# Reading a minibinder interface, mutation by mutation

The starting design is an 84-residue minibinder that lays two helices against a cyclase/dehydrase from an unclassified Streptomyces. Every structure and outcome here comes from computation, not from experiment.

Target sequence: MNAKMTDMRAVRAHTTAPGVDPDRLWSLLTAGTELPAVCDQVLAVAPGPDGRQHWRVLLNGSEVEWEQTTRPRGPDRLDFEQVTGDLAELRGAWSLDGGRLDLALEFHLGVDGLAPLLDPMWTQSLRAFADSLVRGVAGAAAHDPEAQTP

Starting binder: HEEEREREREEVLRRLRRLLIMLNQMYDKNNMELYNAYRRAKRGGDSEAAREFRRRLVELDVAFRVLAKEVEEALDEAEEAESA

Predicted complex (target, then binder):
């Protein structure tokens, strides 16, 4: 039984994404290495063994790190799940539908007795991160016939 | 059973220590941003904005003291039990 699942907190972010090129989007997210250039809160994304990614993120002033696996789920969705990291659990899903890009996150701090006290700050911090990331990624994945024009 | 509880306790300790570090970093960032906003308002002669930012600075400090205190107390209790 997944007893930890009952303590997960959820965060959702989205943006309108007119002109997003799906191939660019999924390539950006699965490679990961260009993400610091499109979102100030992503400090680094480094490839690891077996297709894992190591993320280092500035979350409301704190450097948070994790390793994740990334799994495509059809043409419109990309899932990821933390293997190890600063939170006890972190997972999420990117989805693209009708010119709207969504990011859903779920997390668990791993300190059950203190979670109700601490979760609001972490939820707010992750929402701010997710909002920034989804806008940066959508902007970078948009079709631009003048890509060399700054 | 009892061995599993000890491993879970050590894991909670590790999480609490990391959590306290992250909380302090979050406090430092938010405090700095509010303080800078306060200074800008004061320099610009906007007395009402300056008072509001000062109020938020106090609220931030109180909120983080409560959070940090609870985490520190949980840490202290767990570390005392582990010293056996």
């Amino acid at each position: 039984m997944n007893a930890k699942m009952t303590d997960m907190r959820a965060v959702r972010a989205h943006t309108t994404a007119p002109g997003v090129d799906p191939d660019r989007l999924w390539s950006l997210l699965t490679a990961g290495t260009e993400l610091p250039a499109v979102c100030d809160q992503v400090l680094a994304v480094a490839p690891g063994p077996d297709g894992r990614q190591h993320w280092r993120v500035l979350l409301n002033g704190s450097e948070v790190e994790w390793e994740q696996t990334t799994r495509p789920r059809g043409p419109d969705r990309l899932d990821f799940e933390q293997v190890t990291g600063d939170l006890a659990e972190l997972r999420g899903a990117w989805s693209l539908d009708g010119g709207r890009l969504d990011l859903a996150l779920e997390f668990h701090l791993g300190v059950d007795g203190l979670a109700p006290l601490l979760d609001p700050m972490w939820t707010q911090s992750l929402r701010a991160f997710a909002d920034s990331l989804v806008r940066g990624v959508a902007g970078a994945a948009a079709h631009d016939p003048e890509a060399q024009t700054p | 059973h009892e061995e599993e509880r000890e491993r879970e306790r050590e894991e909670v300790l590790r999480r609490l220590r990391r959590l306290l570090i992250m909380l302090n970093q979050m406090y430092d960032k938010n405090n700095m941003e509010l303080y800078n906003a306060y200074r800008r308002a004061k320099r610009g002669g906007d007395s009402e904005a300056a008072r509001e930012f000062r109020r938020r600075l106090v609220e931030l400090d109180v909120a983080f003291r409560v959070l940090a205190k609870e985490v520190e107390e949980a840490l202290d209790e767990a570390e005392e039990a582990e010293s056996a």

On binder helix 1, Arg15 hydrogen-bonds to the backbone of target Gly85, Asp86 and Leu87, and Arg18 forms a salt bridge with Asp86. Binder Leu16, Leu19, Met22, Leu23 and Met26 cover a hydrophobic patch including target Val111, Leu118, Met121 and Trp122. Further along, binder Gln25, Lys29 and Asn30 meet the target's Asn60 to Ser62 turn. Helix 2 rests Phe64, Leu67 and Glu70 against a target helix.

Mutations are always in the binder, and each candidate is built on and compared with the running best.

## Leu19Met and Gln25Glu

What happens when helix 1 takes both Leu19Met and Gln25Glu?

Prediction: The modelled interface improves. Met19 keeps leucine's contacts with target Val111, Leu118 and Trp122 and adds Leu109, plausibly because its flexible chain reaches further. Glu25 retains the hydrogen bond to target Ser62 and gains one to the Glu63 backbone, while binder Arg15 newly touches target Gly110. Either mutation could be responsible, and both enter the running best.

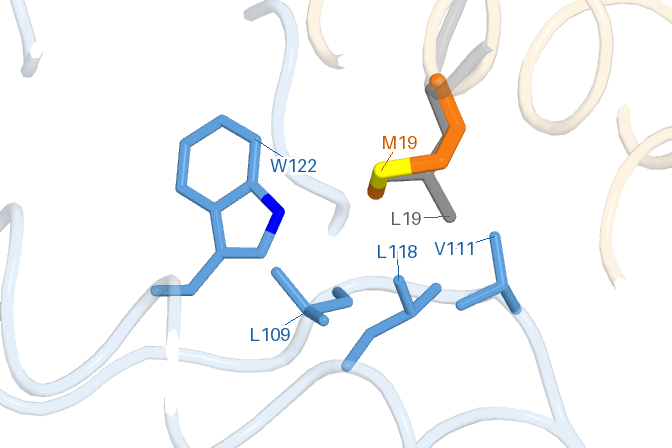
Leu19Met, with the old side chain gray, the new one orange, and target Leu109, Val111, Leu118 and Trp122 blue. These views use one predicted model apiece and draw its polar contacts as dashes; only those that persist from model to model count as bonds in the text.

## Arg15Ala and Ala74Tyr

How does the binder fare with Arg15Ala on helix 1 and Ala74Tyr on helix 2?

Prediction: Predicted binding is much weaker, and no reliable pose emerges. Alanine cannot replace arginine's hydrogen bonds to the backbone of target Gly85, Asp86 and Leu87. Tyrosine also adds bulk where Ala74 only grazed target Leu114, so the blame cannot be divided.

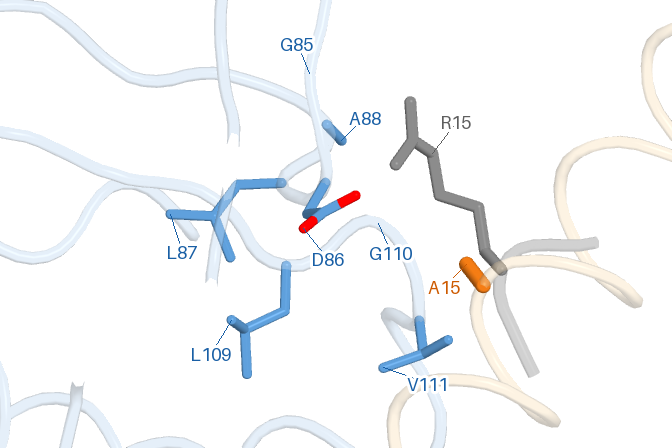
Arg15Ala beside target Gly85 to Ala88 and Leu109 to Val111.

## Glu25Arg and Phe64Trp

What follows from reversing a charge with Glu25Arg and enlarging a helix 2 ring with Phe64Trp?

Prediction: The pair is predicted to weaken binding. Arg25 still lies against target Ser62 but loses the hydrogen bonds to it and to the Glu63 backbone, perhaps because arginine cannot accept them as glutamate can. Trp64 gives up phenylalanine's contact with target Met121, and binder Leu67 leaves target Leu118. Either site could account for the decline.

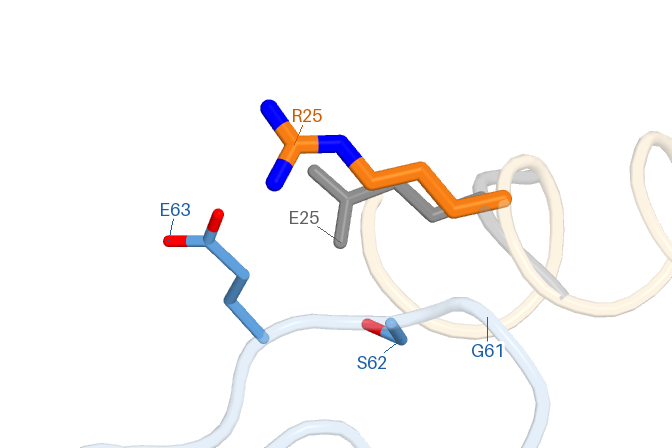
Glu25Arg near target Gly61, Ser62 and Glu63.

## Arg54Ala

Does trimming a helix 2 side chain with Arg54Ala matter?

Prediction: Predicted affinity decreases. Neither arginine nor alanine holds a lasting contact with the target here, so the interface offers no explanation. An effect on the binder's own fold or charge is possible.

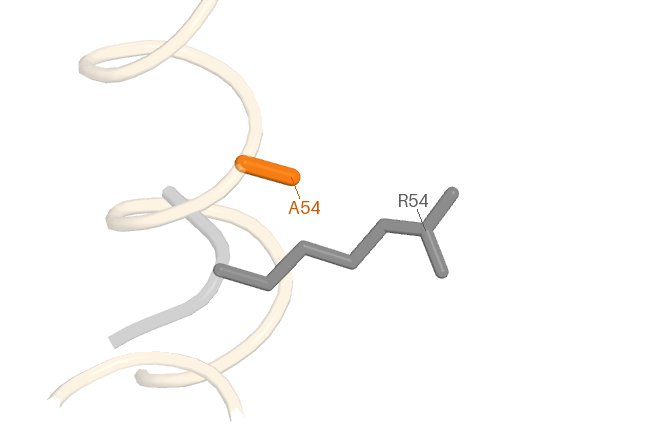
Arg54Ala, with no target residue near enough to draw.

## Asn30Lys and Phe64Val

What about Asn30Lys on helix 1 together with Phe64Val on helix 2?

Prediction: The modelled interface deteriorates sharply, leaving the binder's placement uncertain. Asn30 had hydrogen-bonded to target Asn60, and Phe64 had rested on target Met121. Lysine is longer than asparagine and cannot accept a hydrogen bond, while valine has less reach than phenylalanine. Both may contribute.

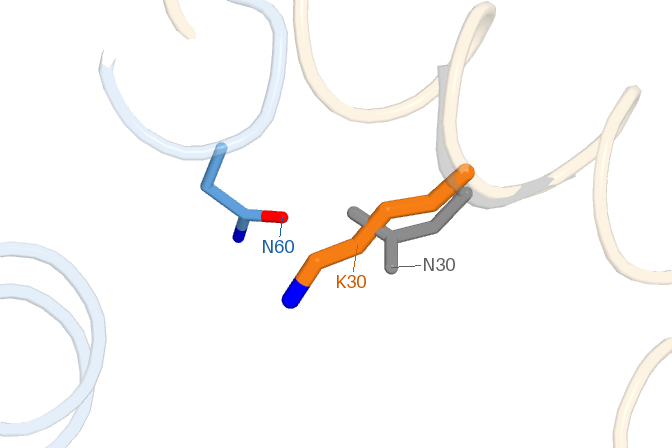
Asn30Lys, overlaid on the earlier design's pose, beside target Asn60.

## Glu33Arg

What does a charge reversal on helix 1, Glu33Arg, do?

Prediction: Predicted binding is stronger. Neither residue touches the target consistently, so the effect is probably indirect. One turn away, binder Asn30 gains a hydrogen bond to the backbone of target Asn60, while Lys29 loses its bond to that residue. Binder Met22 and Leu23 also release target Ser62 and Met121, respectively. These shifts do not clearly explain the gain, but Arg33 joins the running best.

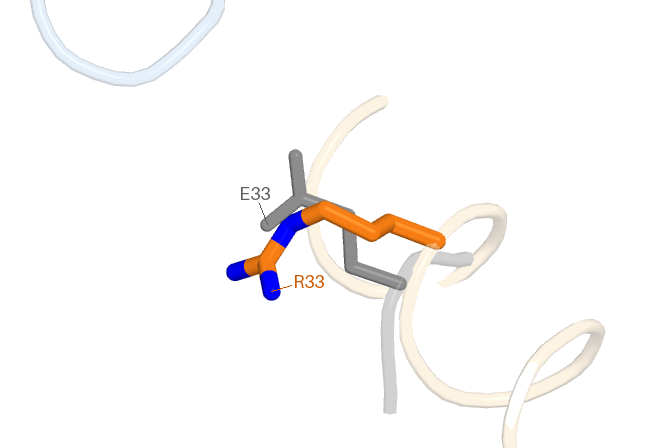
Glu33Arg, with no target residue within drawing range.

## Val12Leu

How does a longer hydrophobic side chain early in helix 1, Val12Leu, compare?

Prediction: Predicted affinity is essentially unchanged. Leucine reaches target Val111 and Asp112, where valine had no regular partner. Extra contact at the rim seems to count for little, and Val12 stays.

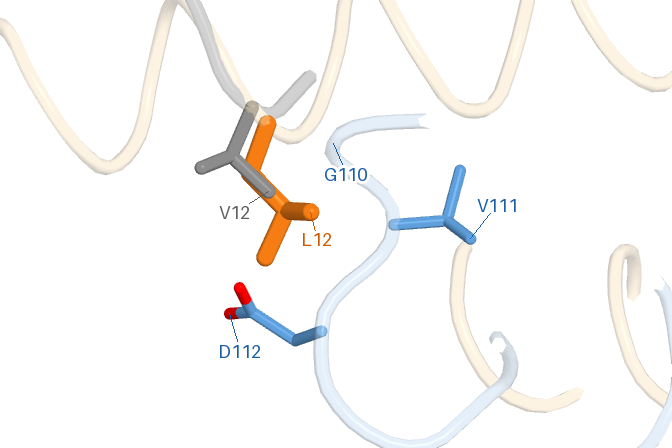
Val12Leu next to target Gly110, Val111 and Asp112.

## Glu25Thr and Asn30His

What comes of exchanging two polar residues on helix 1, Glu25Thr and Asn30His?

Prediction: This candidate is far inferior by the score and has no dependable pose. Glu25 had bonded to target Ser62 and the Glu63 backbone, and Asn30 to both the side chain and backbone of target Asn60. Threonine may be too short and histidine wrongly shaped to reproduce these bonds, though their effects cannot be separated.

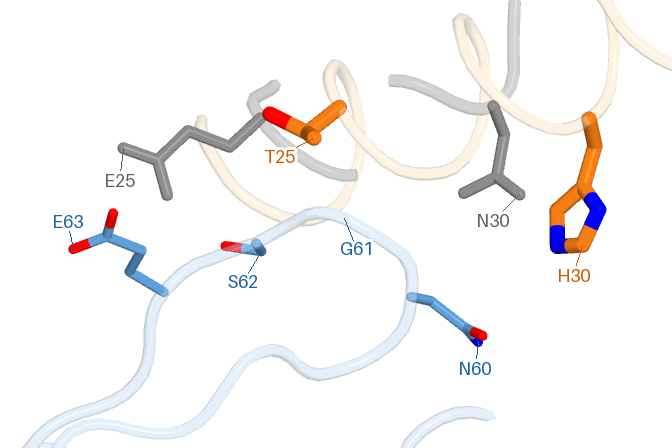
Glu25Thr and Asn30His along target Asn60 to Glu63.

## Asn30Thr

And if helix 1 takes just one small polar substitution, Asn30Thr?

Prediction: It is predicted to weaken binding greatly. Thr30 only brushes target Asn60, losing asparagine's hydrogen bonds, and binder Glu25 loses its bond to the target Glu63 backbone. New packing of binder Met26 on target Leu59 and of Lys29 on Asn60 does not compensate. The reach and geometry of the amide appear to matter, which also fits the lysine and histidine candidates.

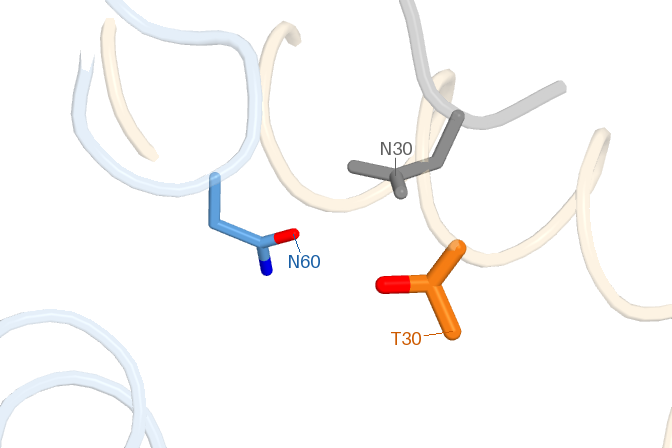
Asn30Thr facing target Asn60.

## Arg5Glu

What is the effect of Arg5Glu, a charge reversal near the binder's N-terminus?

Prediction: Predicted binding stays about the same. Position 5 has no stable target partner with either charge. Binder Val71 picks up target Leu118 without evident benefit, and the mutation is not kept.

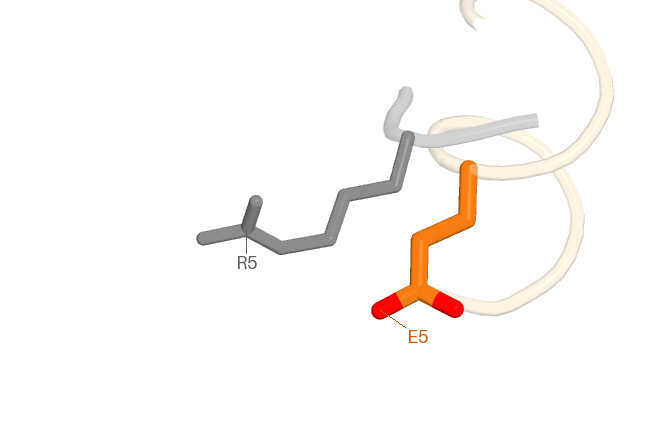
Arg5Glu, with no target residue close enough to show.

## Phe64Ile and Ala74Leu

How does helix 2 respond to Phe64Ile and Ala74Leu?

Prediction: Predicted affinity decreases steeply. In the running best, Phe64 only skims target Asn60 and Ala74 skims target Leu114, and neither replacement settles against the target. The binder shifts, bringing Met22 onto target Val64 and Ala63 onto target Leu117, while Arg15 loses its bonds to the target's Gly85 to Leu87 backbone. That distant loss may explain the drop, but which mutation triggers it is unknown.

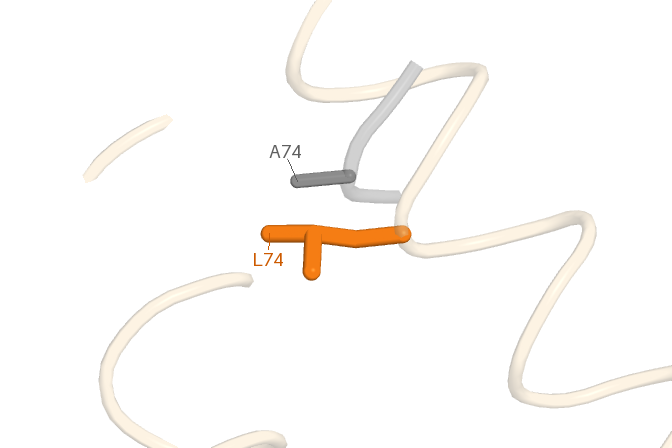
Ala74Leu, with the old binder overlaid on the new pose and no target residue near enough to draw.

## Asn30Thr and Val71Thr

What if Asn30Thr is combined with Val71Thr on helix 2?

Prediction: Again, predicted binding is far weaker. Thr71 touches target Leu114 as valine did, but Thr30 loses the hydrogen bonds to target Asn60, and binder Glu25 loses its bond to the target Glu63 backbone. Asn30Thr alone causes the same losses, making it the likely cause.

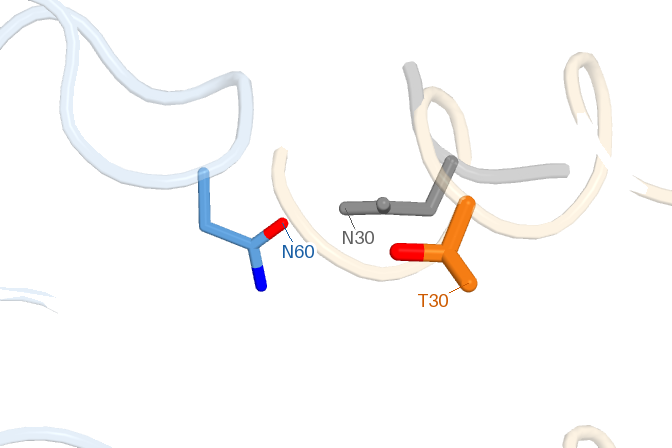
Asn30Thr beside target Asn60.

## Leu16Met and Arg18Val

Where do Leu16Met and Arg18Val, both on helix 1, leave the design?

Prediction: The modelled interface deteriorates markedly. Met16 keeps target Val111 and adds Leu114, and binder Leu23 and Phe64 gain target Met121. Valine, however, forfeits Arg18's salt bridge with target Asp86 and its bond to the Glu63 backbone, which Glu25 also releases. The polar losses probably outweigh the added packing, although neither mutation is tested alone.

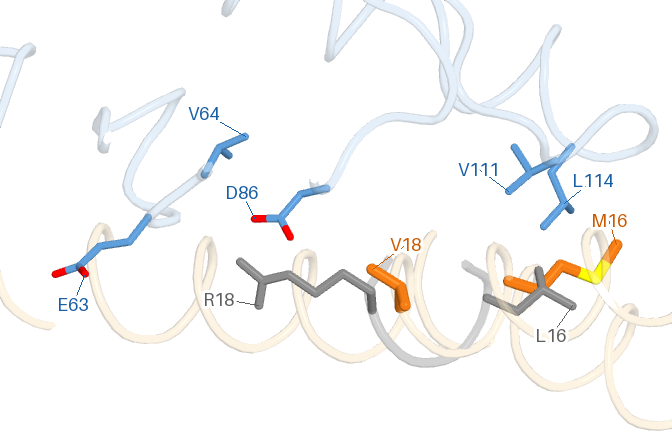
Leu16Met and Arg18Val with target Glu63, Val64, Asp86, Val111 and Leu114.

## Val71Thr

What does Val71Thr do by itself on helix 2?

Prediction: Predicted affinity holds roughly steady. Threonine has nearly valine's shape and preserves the contact with target Leu114. This supports blaming Asn30Thr for the earlier pair's decline. The running best keeps Val71.

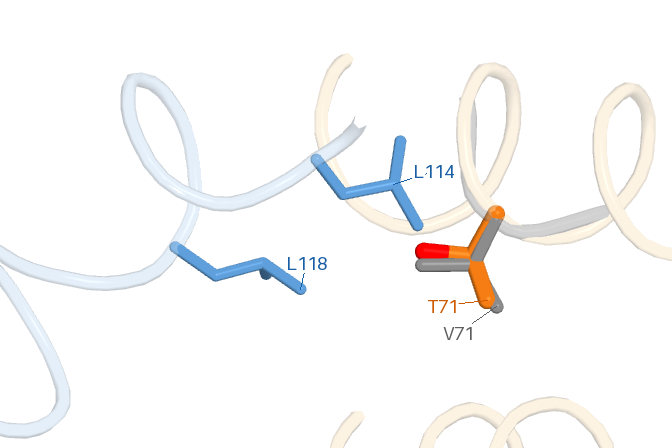
Val71Thr near target Leu114 and Leu118.

## Leu16Ala and Met22Glu

How do Leu16Ala and Met22Glu play out on helix 1?

Prediction: The pair is predicted to weaken binding severely, and no trustworthy pose is found. Leu16 had covered target Val111, and Met22 had lain against target Asp86 and Trp122. Alanine offers less hydrophobic surface, while glutamate would put a negative charge beside an aspartate and an aromatic ring. Either could be costly.

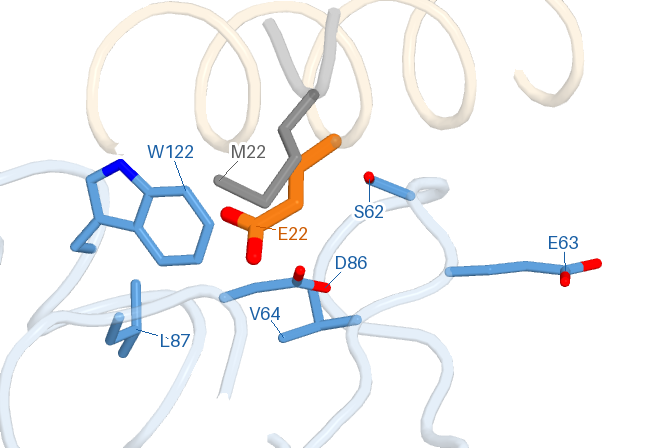
Met22Glu, overlaid on the earlier design's pose, among target Ser62, Glu63, Val64, Asp86, Leu87 and Trp122.

## Leu23Val

What happens when Leu23Val shortens a side chain in the middle of helix 1?

Prediction: Predicted binding is weaker. Leucine sat against target Leu118, whereas valine makes only glancing contact with Leu118 and Met121. Binder Phe64 gains target Met121, but Glu25 loses its bond to the target Glu63 backbone. Valine is probably too short to fill this space, so Leu23 stays.

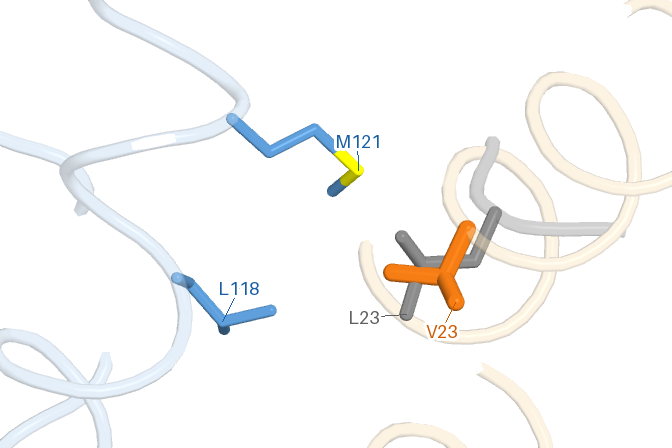
Leu23Val beside target Leu118 and Met121.

## What this target wants

The best design overall carries Leu19Met, Gln25Glu and Glu33Arg. Its modelled interface is confident and far superior to the starting one by the score.

Final binder: HEEEREREREEVLRRLRRMLIMLNEMYDKNNMRLYNAYRRAKRGGDSEAAREFRRRLVELDVAFRVLAKEVEEALDEAEEAESA

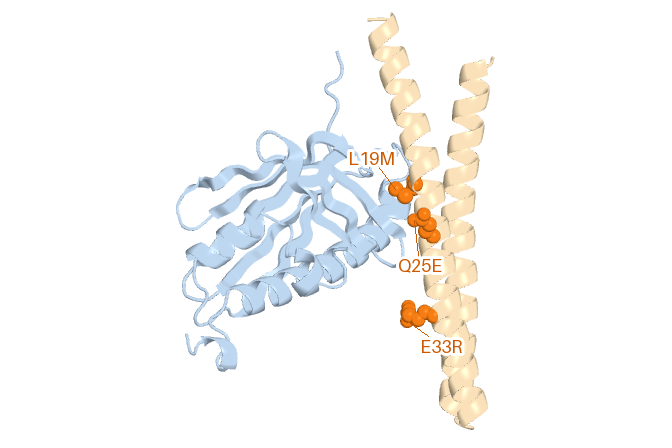
The final complex, with the target pale blue, the binder pale orange and the side chains that differ from the start as orange spheres.

The predictions favor a hydrophobic stripe on helix 1, with polar anchors around it. Binder Leu16, Met19, Met22, Leu23 and Met26 supply long nonpolar side chains for target Leu109, Val111, Leu118, Met121 and Trp122. On helix 2, Leu67 and Glu70 lie against target Leu117, and Val71 or the similarly shaped threonine meets Leu114.

The favored anchors are arginine at 15 for the target's Gly85 to Leu87 backbone, arginine at 18 for Asp86, glutamate at 25 for Ser62 and the Glu63 backbone, and asparagine at 30 for Asn60. Asn30 has the firmest support, since the others change only in pairs. Arginines at 33 and 54 are also favored, for reasons the contacts leave open.

The predictions argue against replacing the anchors or shortening Leu23 and, less certainly, against placing an acid at 22 or altering Phe64 and Ala74. Extra hydrophobic contact is not expected to make up for a lost polar anchor.